Our starting design is a 63-residue minibinder, and its target is an SRPBCC family protein from a Bacteroidales bacterium.

The target's sequence: MSTYTRFDSRTAKVNYSPEVVYNFATDIRNFRRFIPSGSFSDIDFRQDSCSFRADYLGTVSVQLSERVIYKKIVFSGNAMMQNDFSITLFLHETPERHSEIKLIFEAEMNPFLKMAASEPLRKFLDTMMDEIENFSGWADINEYNQPL

The starting binder: MKKKKKIFKKAVKKLQDKINSAIDKFESKGGKGSLIFIFVVLIQVMYSISDEDYKEFKELLKQ

Co-folded model of the target and the binder:
Amino acid sequence: MSTYTRFDSRTAKVNYSPEVVYNFATDIRNFRRFIPSGSFSDIDFRQDSCSFRADYLGTVSVQLSERVIYKKIVFSGNAMMQNDFSITLFLHETPERHSEIKLIFEAEMNPFLKMAASEPLRKFLDTMMDEIENFSGWADINEYNQPL
Amino acid sequence: MKKKKKIFKKAVKKLQDKINSAIDKFESKGGKGSLIFIFVVLIQVMYSISDEDYKEFKELLKQ
Repeated sequence: MSTYTRFDSRTAKVNYSPEVVYNFATDIRNFRRFIPSGSFSDIDFRQDSCSFRADYLGTVSVQLSERVIYKKIVFSGNAMMQNDFSITLFLHETPERHSEIKLIFEAEMNPFLKMAASEPLRKFLDTMMDEIENFSGWADINEYNQPL
Repeated sequence: MKKKKKIFKKAVKKLQDKINSAIDKFESKGGKGSLIFIFVVLIQVMYSISDEDYKEFKELLKQ
């Protein structure tokens, strides 16, 4: 009874073009600013991948595994050898030449985790979409590559 | 029949509360809205389950 569980976010609307959003999101180094302070060690950010060590979880790795220019980005990750996941970012251009962003989180989950995680994860994704809509650094790529 | 469904719902709720607690801790450390860190939250939840809770849940699933 293997299940491949999928969680779709709501759509986030941002006042930036798909080109700007895509260029930000396909450089994984731009996500360094979002690391919770004091939570991880051995942090290594690269343009198309990152890795870090989380207490009790071992090494977590994430890599850019697929891209469709200005439309789609897929991040694939692994933790503890066998916990694979993916996050897909879809982009759609609005008539105002801004972006609509949708996230899809996918992973194999046992039925217990799937049942228990569904509502909390949907709420977490909603919070993330709120943060995406409030984010103003999409065009400041050089700033994210400098120590703050 | 009704007892098994009630016990199953209670086990799911217990895990759900642990998931919510793990999310709250993650967010209190500044980990809001990060694409990369959703996975960390899920994994932390999996390790917050005691061996006894997980064994009980697996027995319920065999039926």

The binder engages the target with two helices joined by a loop. Helix 1 lies along the target's Phe112, Ala116 and Pro120. Helix 2 reaches a broad hydrophobic surface that includes the target's Phe52, Leu57, Phe85 and Ile87.

Every structure and outcome here is computed, from predictions assessed at the interface, and none is measured. In each trial, a script mutates the working design, our best binder so far.

## Trial 1: Positions 8, 16 and 20

Changing the binder's Phe8 to Val, Gln16 to Leu and Asn20 to Val is predicted to loosen binding. The original helix 1 residues rest on the target's Met115, Ala116 and Pro120. The variant has no reliable pose, so we have no new contacts to explain the loss.

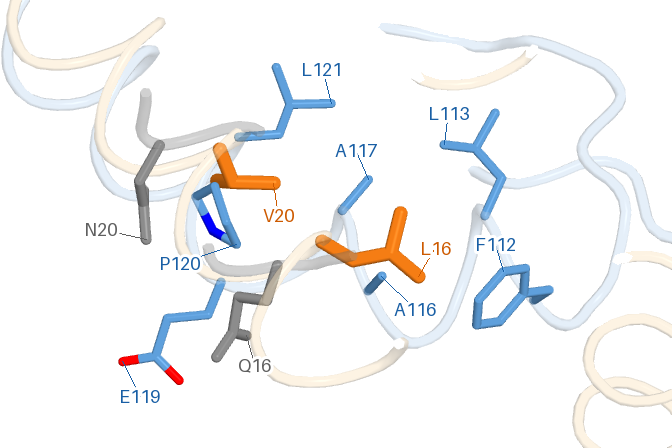
Gln16 to Leu and Asn20 to Val, overlaid on the earlier pose near the target's Ala116 and Pro120, with old side chains gray, new ones orange and target residues blue. Here and below, any dashes link polar atoms that lie close in one sampled model; the text goes by what most predictions agree on, which may be fewer bonds.

## Trial 2: Positions 11, 33 and 39

With Ala11 to Phe, Gly33 to Lys and Phe39 to Trp, the predicted interface is likely worse than the working design's. The first two originally just graze the target, while Phe39 meets its Asn83 and Phe85. All three grow, so crowding is possible, but the placement is too uncertain to tell.

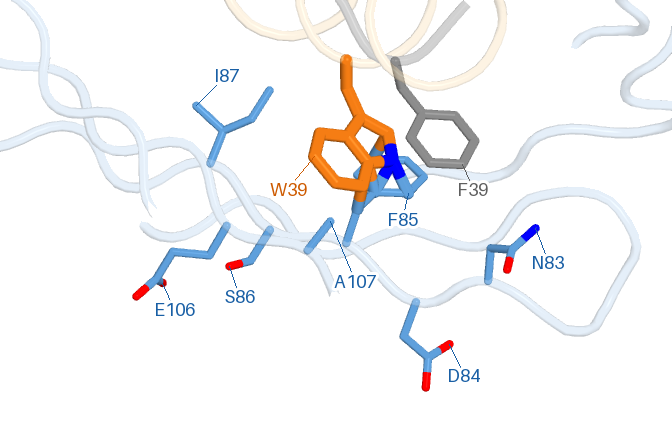
Phe39 to Trp, near the target's Asn83, Phe85 and Ile87.

## Trial 3: Positions 30 and 44

It seems that Gly30 to Tyr and Gln44 to Pro strongly favor predicted binding. Where glycine offered almost nothing, Tyr30, in helix 1, lies against the target's Pro36 and Ser39. Pro44, in helix 2, keeps glutamine's contact with the target's Leu57 and adds Ala79 and Met80, plausibly suiting that nonpolar patch. The whole pose also shifts, so we cannot divide the credit. This becomes our working design.

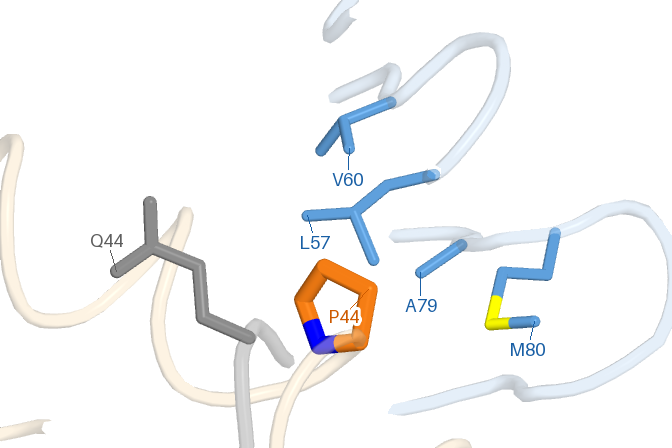
Gln44 to Pro by the target's Leu57, Ala79 and Met80, with the old binder overlaid on the new pose.

## Trial 4: Positions 32, 34 and 44

Lys32 to Val, Ser34 to Tyr and Pro44 to Met produce much looser modelled binding. Val32 still touches the target's Glu131, but without a complementary charge. Tyr34 gives up serine's hydrogen bond to the backbone of the target's Phe34. Met44 trades the target's Ala79 and Met80 for Gly58 through Val60. Any of these could contribute.

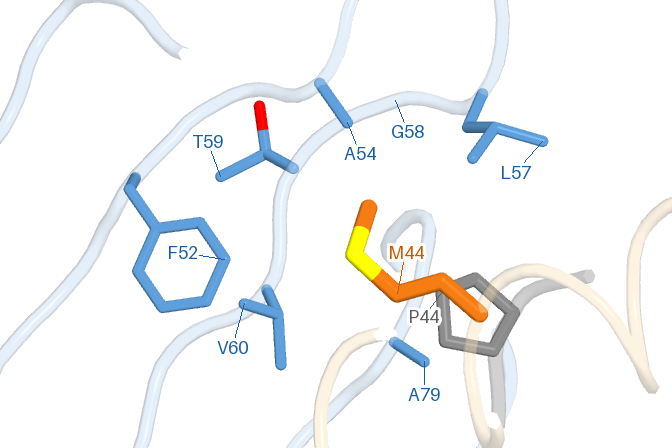
Pro44 to Met, among the target's Leu57, Val60 and Ala79.

## Trial 5: Positions 16 and 39

For Gln16 to Phe and Phe39 to Asn, the computed interface is likely far worse, with no dependable pose. Gln16 sits on the target's Ala116 and Pro120. Since the shift, Phe39 has nestled among the target's Ile87, Phe105, Phe124 and Met128, where a polar amide would probably be costly to bury.

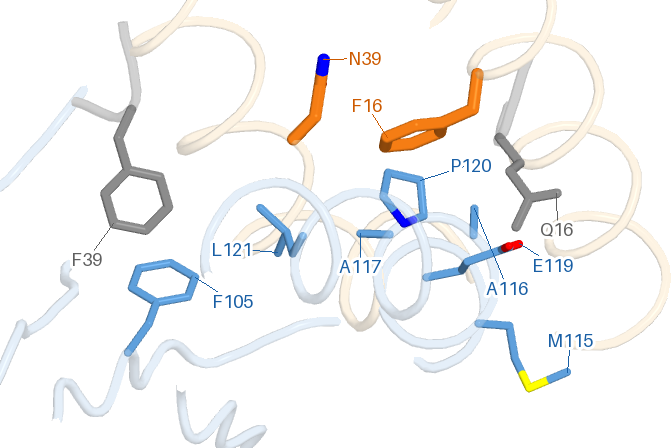
Phe39 to Asn and Gln16 to Phe, overlaid on the earlier pose near the target's Phe105, Ala116 and Pro120.

## Trial 6: Positions 33 and 39

Gly33 to Arg with Phe39 to Leu appears to favor predicted binding. Arg33, in the loop, only brushes the target's Phe34, as glycine did. Leu39 holds on to the target's Ile87, Phe105 and Phe124 but leaves Met128, while the binder's Val40 gains the target's Val60 and Phe85. Perhaps the smaller leucine lets helix 2 settle differently. We carry both forward.

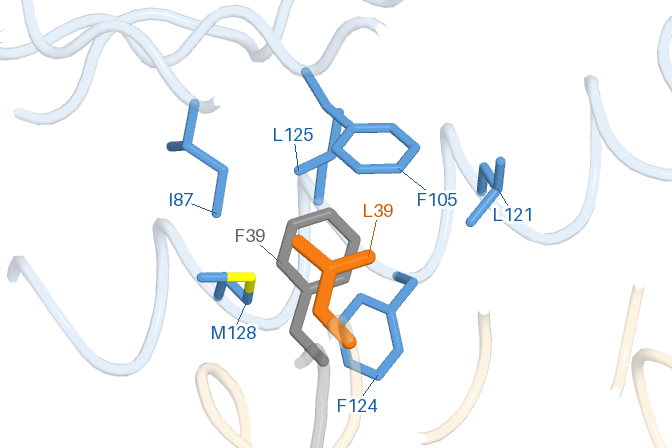
Phe39 to Leu, among the target's Ile87, Phe105 and Phe124.

## Trial 7: Positions 27, 48 and 54

Glu27 to Ile, Ser48 to Ile and Tyr54 to Trp are predicted to tighten binding. Ile48 reaches the target's Met80, which serine did not hold, and Trp54 keeps tyrosine's contact with the target's Phe112 using a broader ring. Position 27 loses its faint touch on the target's Phe124. Added nonpolar packing along helix 2 may explain the gain, and all three stay.

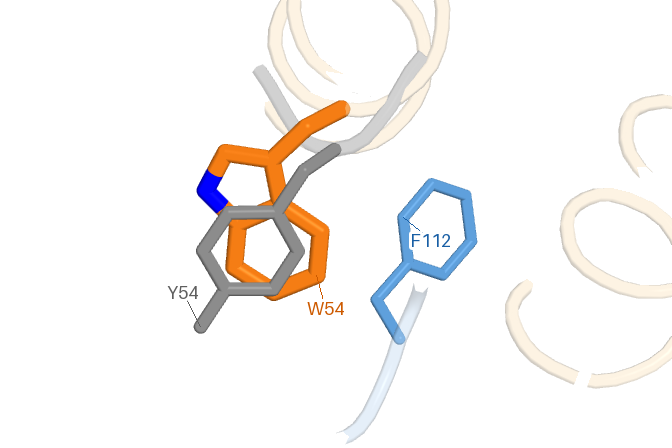
Tyr54 to Trp, beside the target's Phe112.

## Trial 8: Positions 33, 37 and 47

With Arg33 to Phe, Phe37 to Tyr and Tyr47 to Phe, the modelled interface is likely much worse. The binder's Arg33 and Tyr47 had been hydrogen bonding to the target's backbone at Arg33 and Glu108, respectively, and phenylalanine can do neither job. Tyr37 gains a bond to the backbone of the target's Phe31 but loses Phe45, apparently too little compensation.

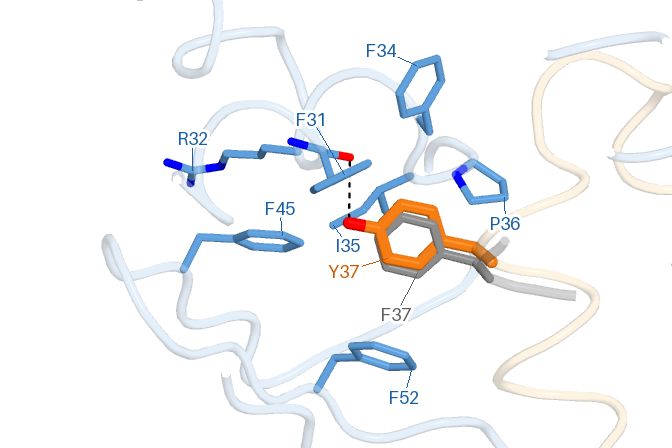
Phe37 to Tyr, near the target's Phe31, Phe45 and Phe52.

## Trial 9: Positions 33 and 39

It seems that Arg33 to Tyr and Leu39 to Arg are highly unfavorable to predicted binding, and no convincing pose emerges. The first removes the arginine that bonds to the target's backbone. The second brings charge to a position surrounded by the target's Ile87, Phe105, Phe124 and Met128, a probable mismatch.

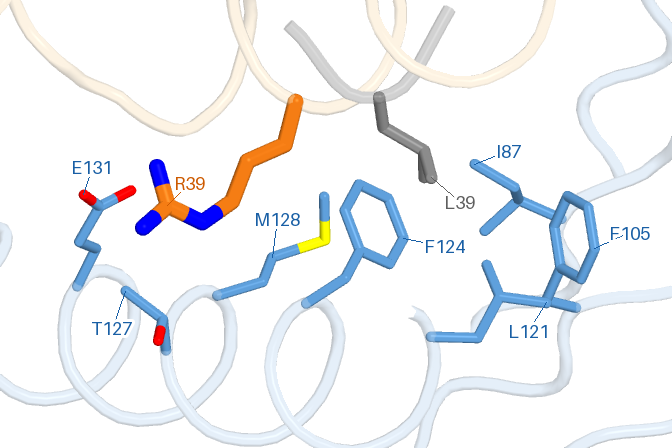
Leu39 to Arg, near the target's Ile87, Phe105 and Phe124.

## Trial 10: Positions 15 and 37

Leu15 to Lys and Phe37 to Met give far looser computed binding. Lys15 keeps the target's Phe112 and Ala116 but loses Leu113, and puts a charge beside nonpolar surface. Met37 retains the target's Phe34, Ile35 and Phe52 but misses Phe45. Both changes plausibly weaken hydrophobic packing.

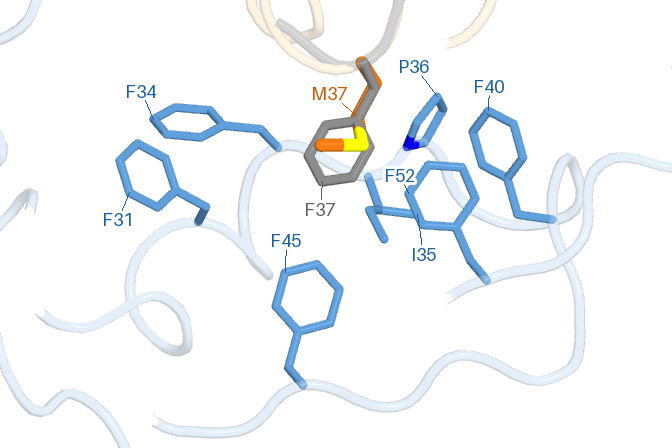
Phe37 to Met, among the target's Phe34, Phe45 and Phe52.

## Trial 11: Positions 16, 36 and 43

For Gln16 to Ser, Ile36 to Phe and Ile43 to Val, the predicted interface is likely better. Ile36 touched the target's Met128; Phe36 instead reaches its Phe31, Val62, Phe75 and Ile87, seemingly filling a hydrophobic pocket. Ser16 bonds to the backbone of the target's Ala116, while the binder's Asn20 takes over glutamine's bond to the target's Glu119. Val43 preserves contact with the target's Phe85 and Phe105. All three join the working design.

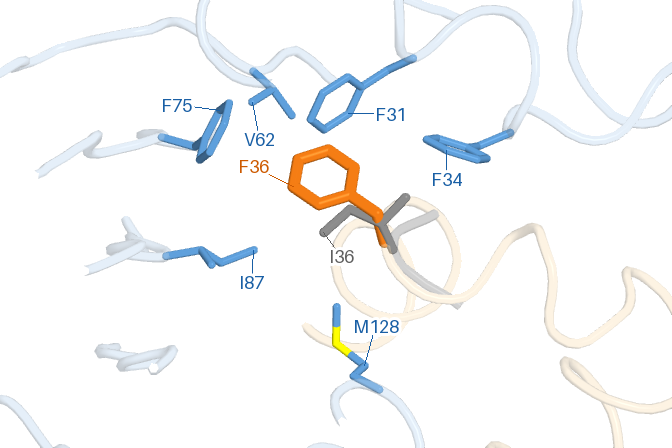
Ile36 to Phe, among the target's Phe31, Val62, Phe75 and Ile87.

## Trial 12: Positions 32, 39 and 46

Lys32 to Pro, Leu39 to Ile and Met46 to Phe appear very unfavorable to modelled binding. Pro32 loses the target's Thr127, Ile39 adds its Met128, and Phe46 leaves its Leu121 for Met109, Leu113 and Ala117. Meanwhile, the binder's Phe36 slips from the target's Phe75 and Ile87, so the new contacts may come at the expense of that pocket.

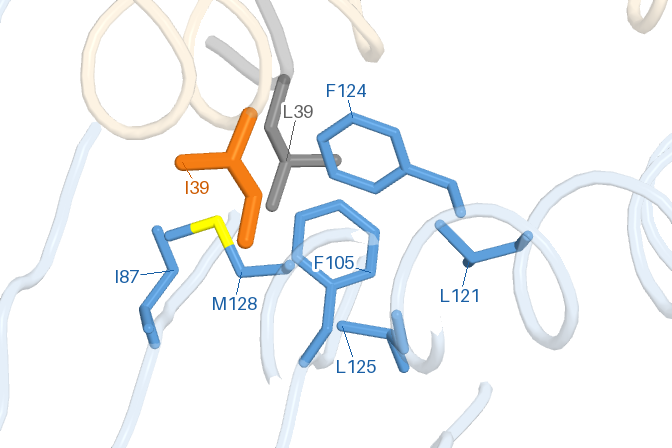
Leu39 to Ile, near the target's Ile87, Phe105 and Met128.

## Trial 13: Positions 33 and 43

Arg33 to Trp and Val43 to Trp are predicted to weaken binding. Trp33 rests on the target's Arg33 and Phe34, which arginine was only skimming. Trp43 extends past the target's Phe85 and Phe105 to Ala107, Met109 and Leu113. But the binder's Tyr47 and Asn20 lose their hydrogen bonds, suggesting that the bulk disturbs the fit elsewhere.

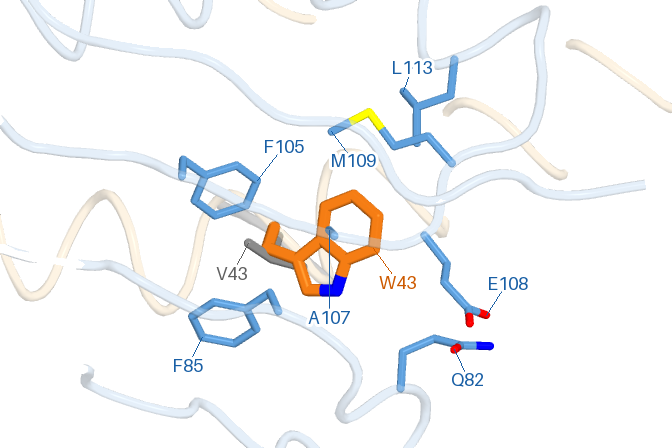
Val43 to Trp, among the target's Phe85, Phe105 and Met109.

## Trial 14: Positions 23, 35 and 46

With Ile23 to Pro, Leu35 to Arg and Met46 to Leu, the computed interface is likely far worse, and the pose is unresolved. The original residues cover the target's Pro120, Leu121, Phe124 and Met128, among others. Proline may disrupt helix 1, and arginine may suit this largely nonpolar face poorly.

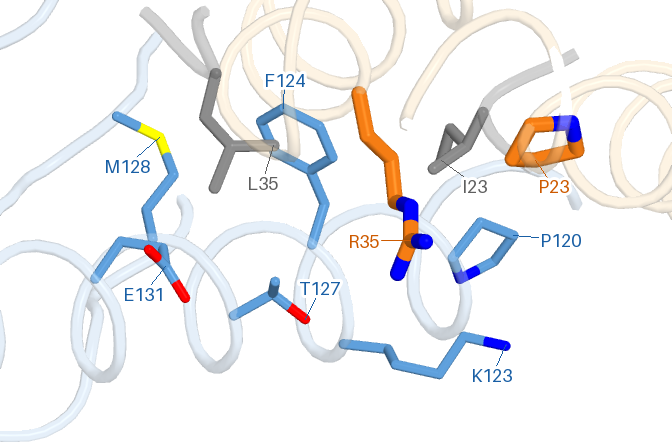
Leu35 to Arg and Ile23 to Pro, overlaid on the earlier pose near the target's Pro120, Phe124 and Met128.

## Trial 15: Positions 11 and 23

It seems that Ala11 to Val and Ile23 to Met are unfavorable to predicted binding. Both helix 1 positions keep their partners: the target's Phe112 for the first, and its Pro120 and Phe124 for the second. The contacts leave this decline unexplained.

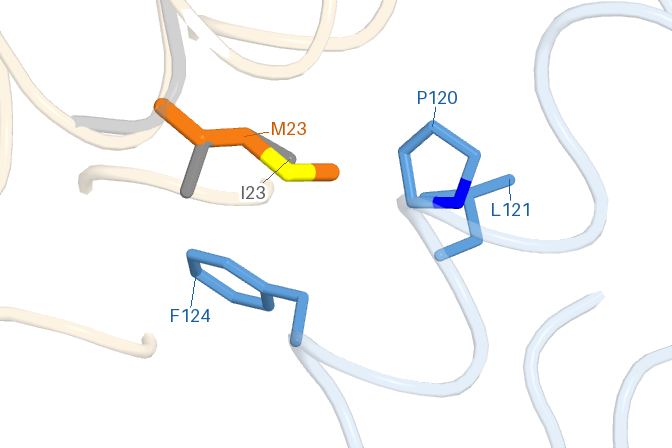
Ile23 to Met, beside the target's Pro120 and Phe124.

## Trial 16: Positions 8, 35 and 38

Phe8 to Tyr, Leu35 to Ile and Ile38 to Met produce looser modelled binding. Tyr8 keeps the target's Phe112 but loses Met115. Positions 35 and 38 retain their neighbors around the target's Phe124, yet the binder's Ser34 loses its bond to the target's backbone. Even conservative swaps may unsettle the nearby loop.

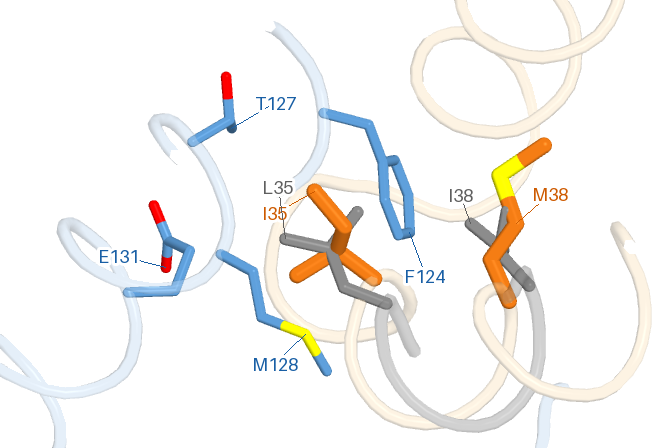
Leu35 to Ile and Ile38 to Met, near the target's Phe124 and Met128.

## Trial 17: Positions 37 and 42

For Phe37 to Met and Leu42 to Phe, the predicted interface is likely much worse. Phe42 presses on the target's Leu121, which leucine hardly reached, but Met37 loses the target's Phe31 and Cys50. Methionine at 37 has now accompanied a large decline twice, suggesting that a ring fills this site better, though it never changed alone.

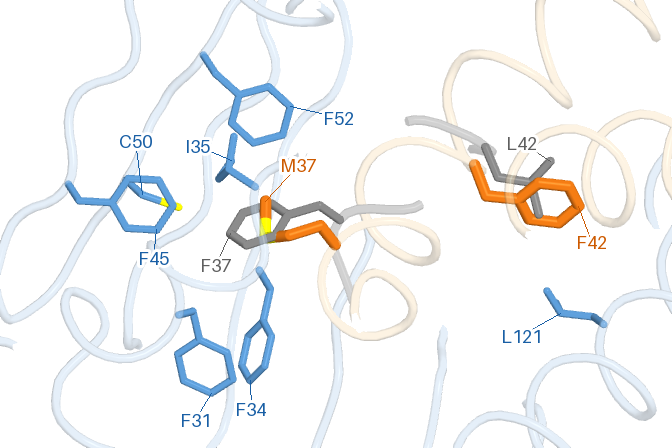
Phe37 to Met and Leu42 to Phe, near the target's Phe31, Cys50 and Leu121.

## Trial 18: Positions 38 and 50

Ile38 to Phe and Ser50 to Thr appear strongly unfavorable to computed binding. Phe38 stays on the target's Phe124, while Thr50 nearly loses serine's contact with the target's Leu113, and the binder's Leu15 leaves it too. The larger side chains may be nudging the helices out of place.

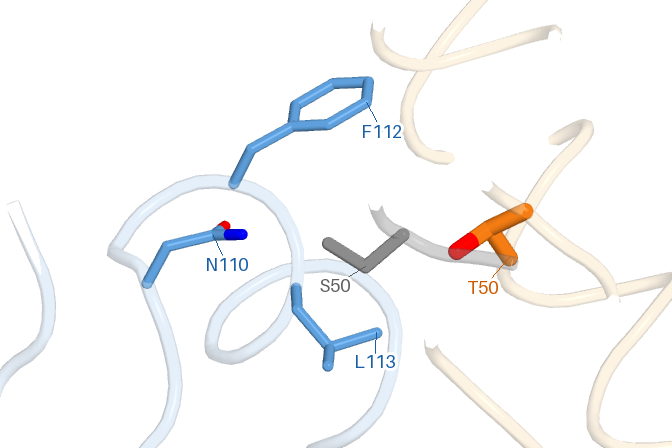
Ser50 to Thr, near the target's Phe112 and Leu113.

## Trial 19: Positions 8 and 43

Phe8 to Leu and Val43 to Ala are predicted to loosen binding. Leu8 still meets the target's Phe112 and Met115, while Ala43 keeps its Phe85 but falls short of Phe105. Both side chains shrink, probably leaving the interface less well filled.

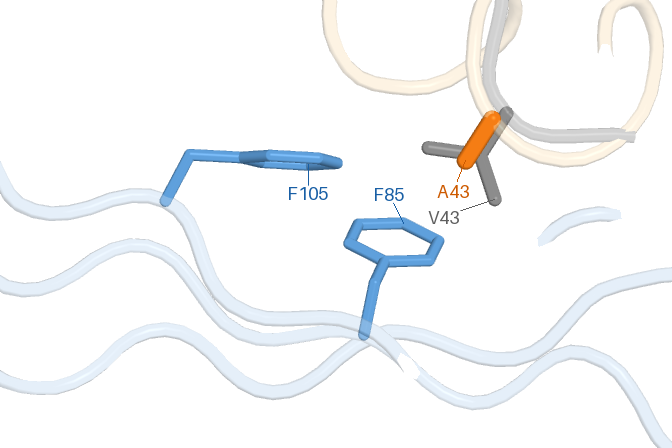
Val43 to Ala, beside the target's Phe85 and Phe105.

## The final design and its target

The best design comes from trial 11 and carries the mutations of trials 3, 6, 7 and 11. Its interface is confidently modelled, and its predicted binding is far better than at the start.

The final sequence: MKKKKKIFKKAVKKLSDKINSAIDKFISKYGKRSLFFILVVLVPVMYIISDEDWKEFKELLKQ

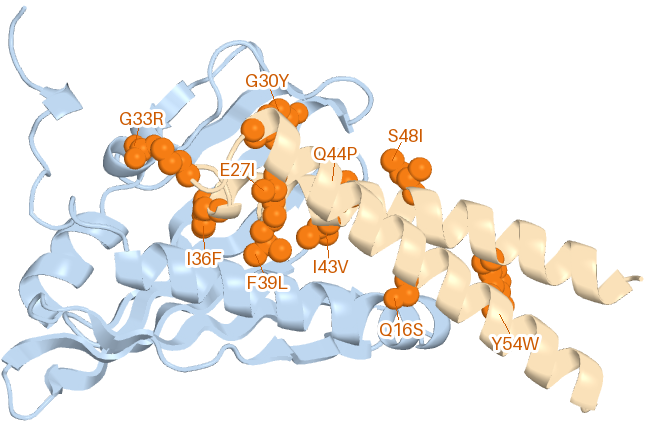
The final complex, with the target pale blue, the binder pale orange and side chains that differ from the start as orange spheres.

So what does this target want? Our mutations always came in groups, so preferences at single positions are inferences. The predictions favor a closely fitted hydrophobic helix 2. The binder's Phe36 and Phe37 fill the region around the target's Phe31, Phe52 and Phe75. Moderate aliphatic side chains, Leu35, Leu39 and Val43, cover the target's Phe124, Phe105 and Phe85, while Pro44 and Ile48 meet its Met80.

On helix 1, they favor nonpolar Phe8, Leu15 and Ile23 along the target's surface from Phe112 to Phe124, with Tyr30 against its Pro36. Around this packing, the binder's Ser16, Asn20, Ser34 and Tyr47 supply hydrogen bonds worth preserving.

The predictions discourage charge at binder positions 15, 35 and 39, a polar residue at 39, replacing Phe37, and either tryptophan or alanine at 43. Above all, they favor filling the target's pockets without sacrificing the packing and hydrogen bonds already in place.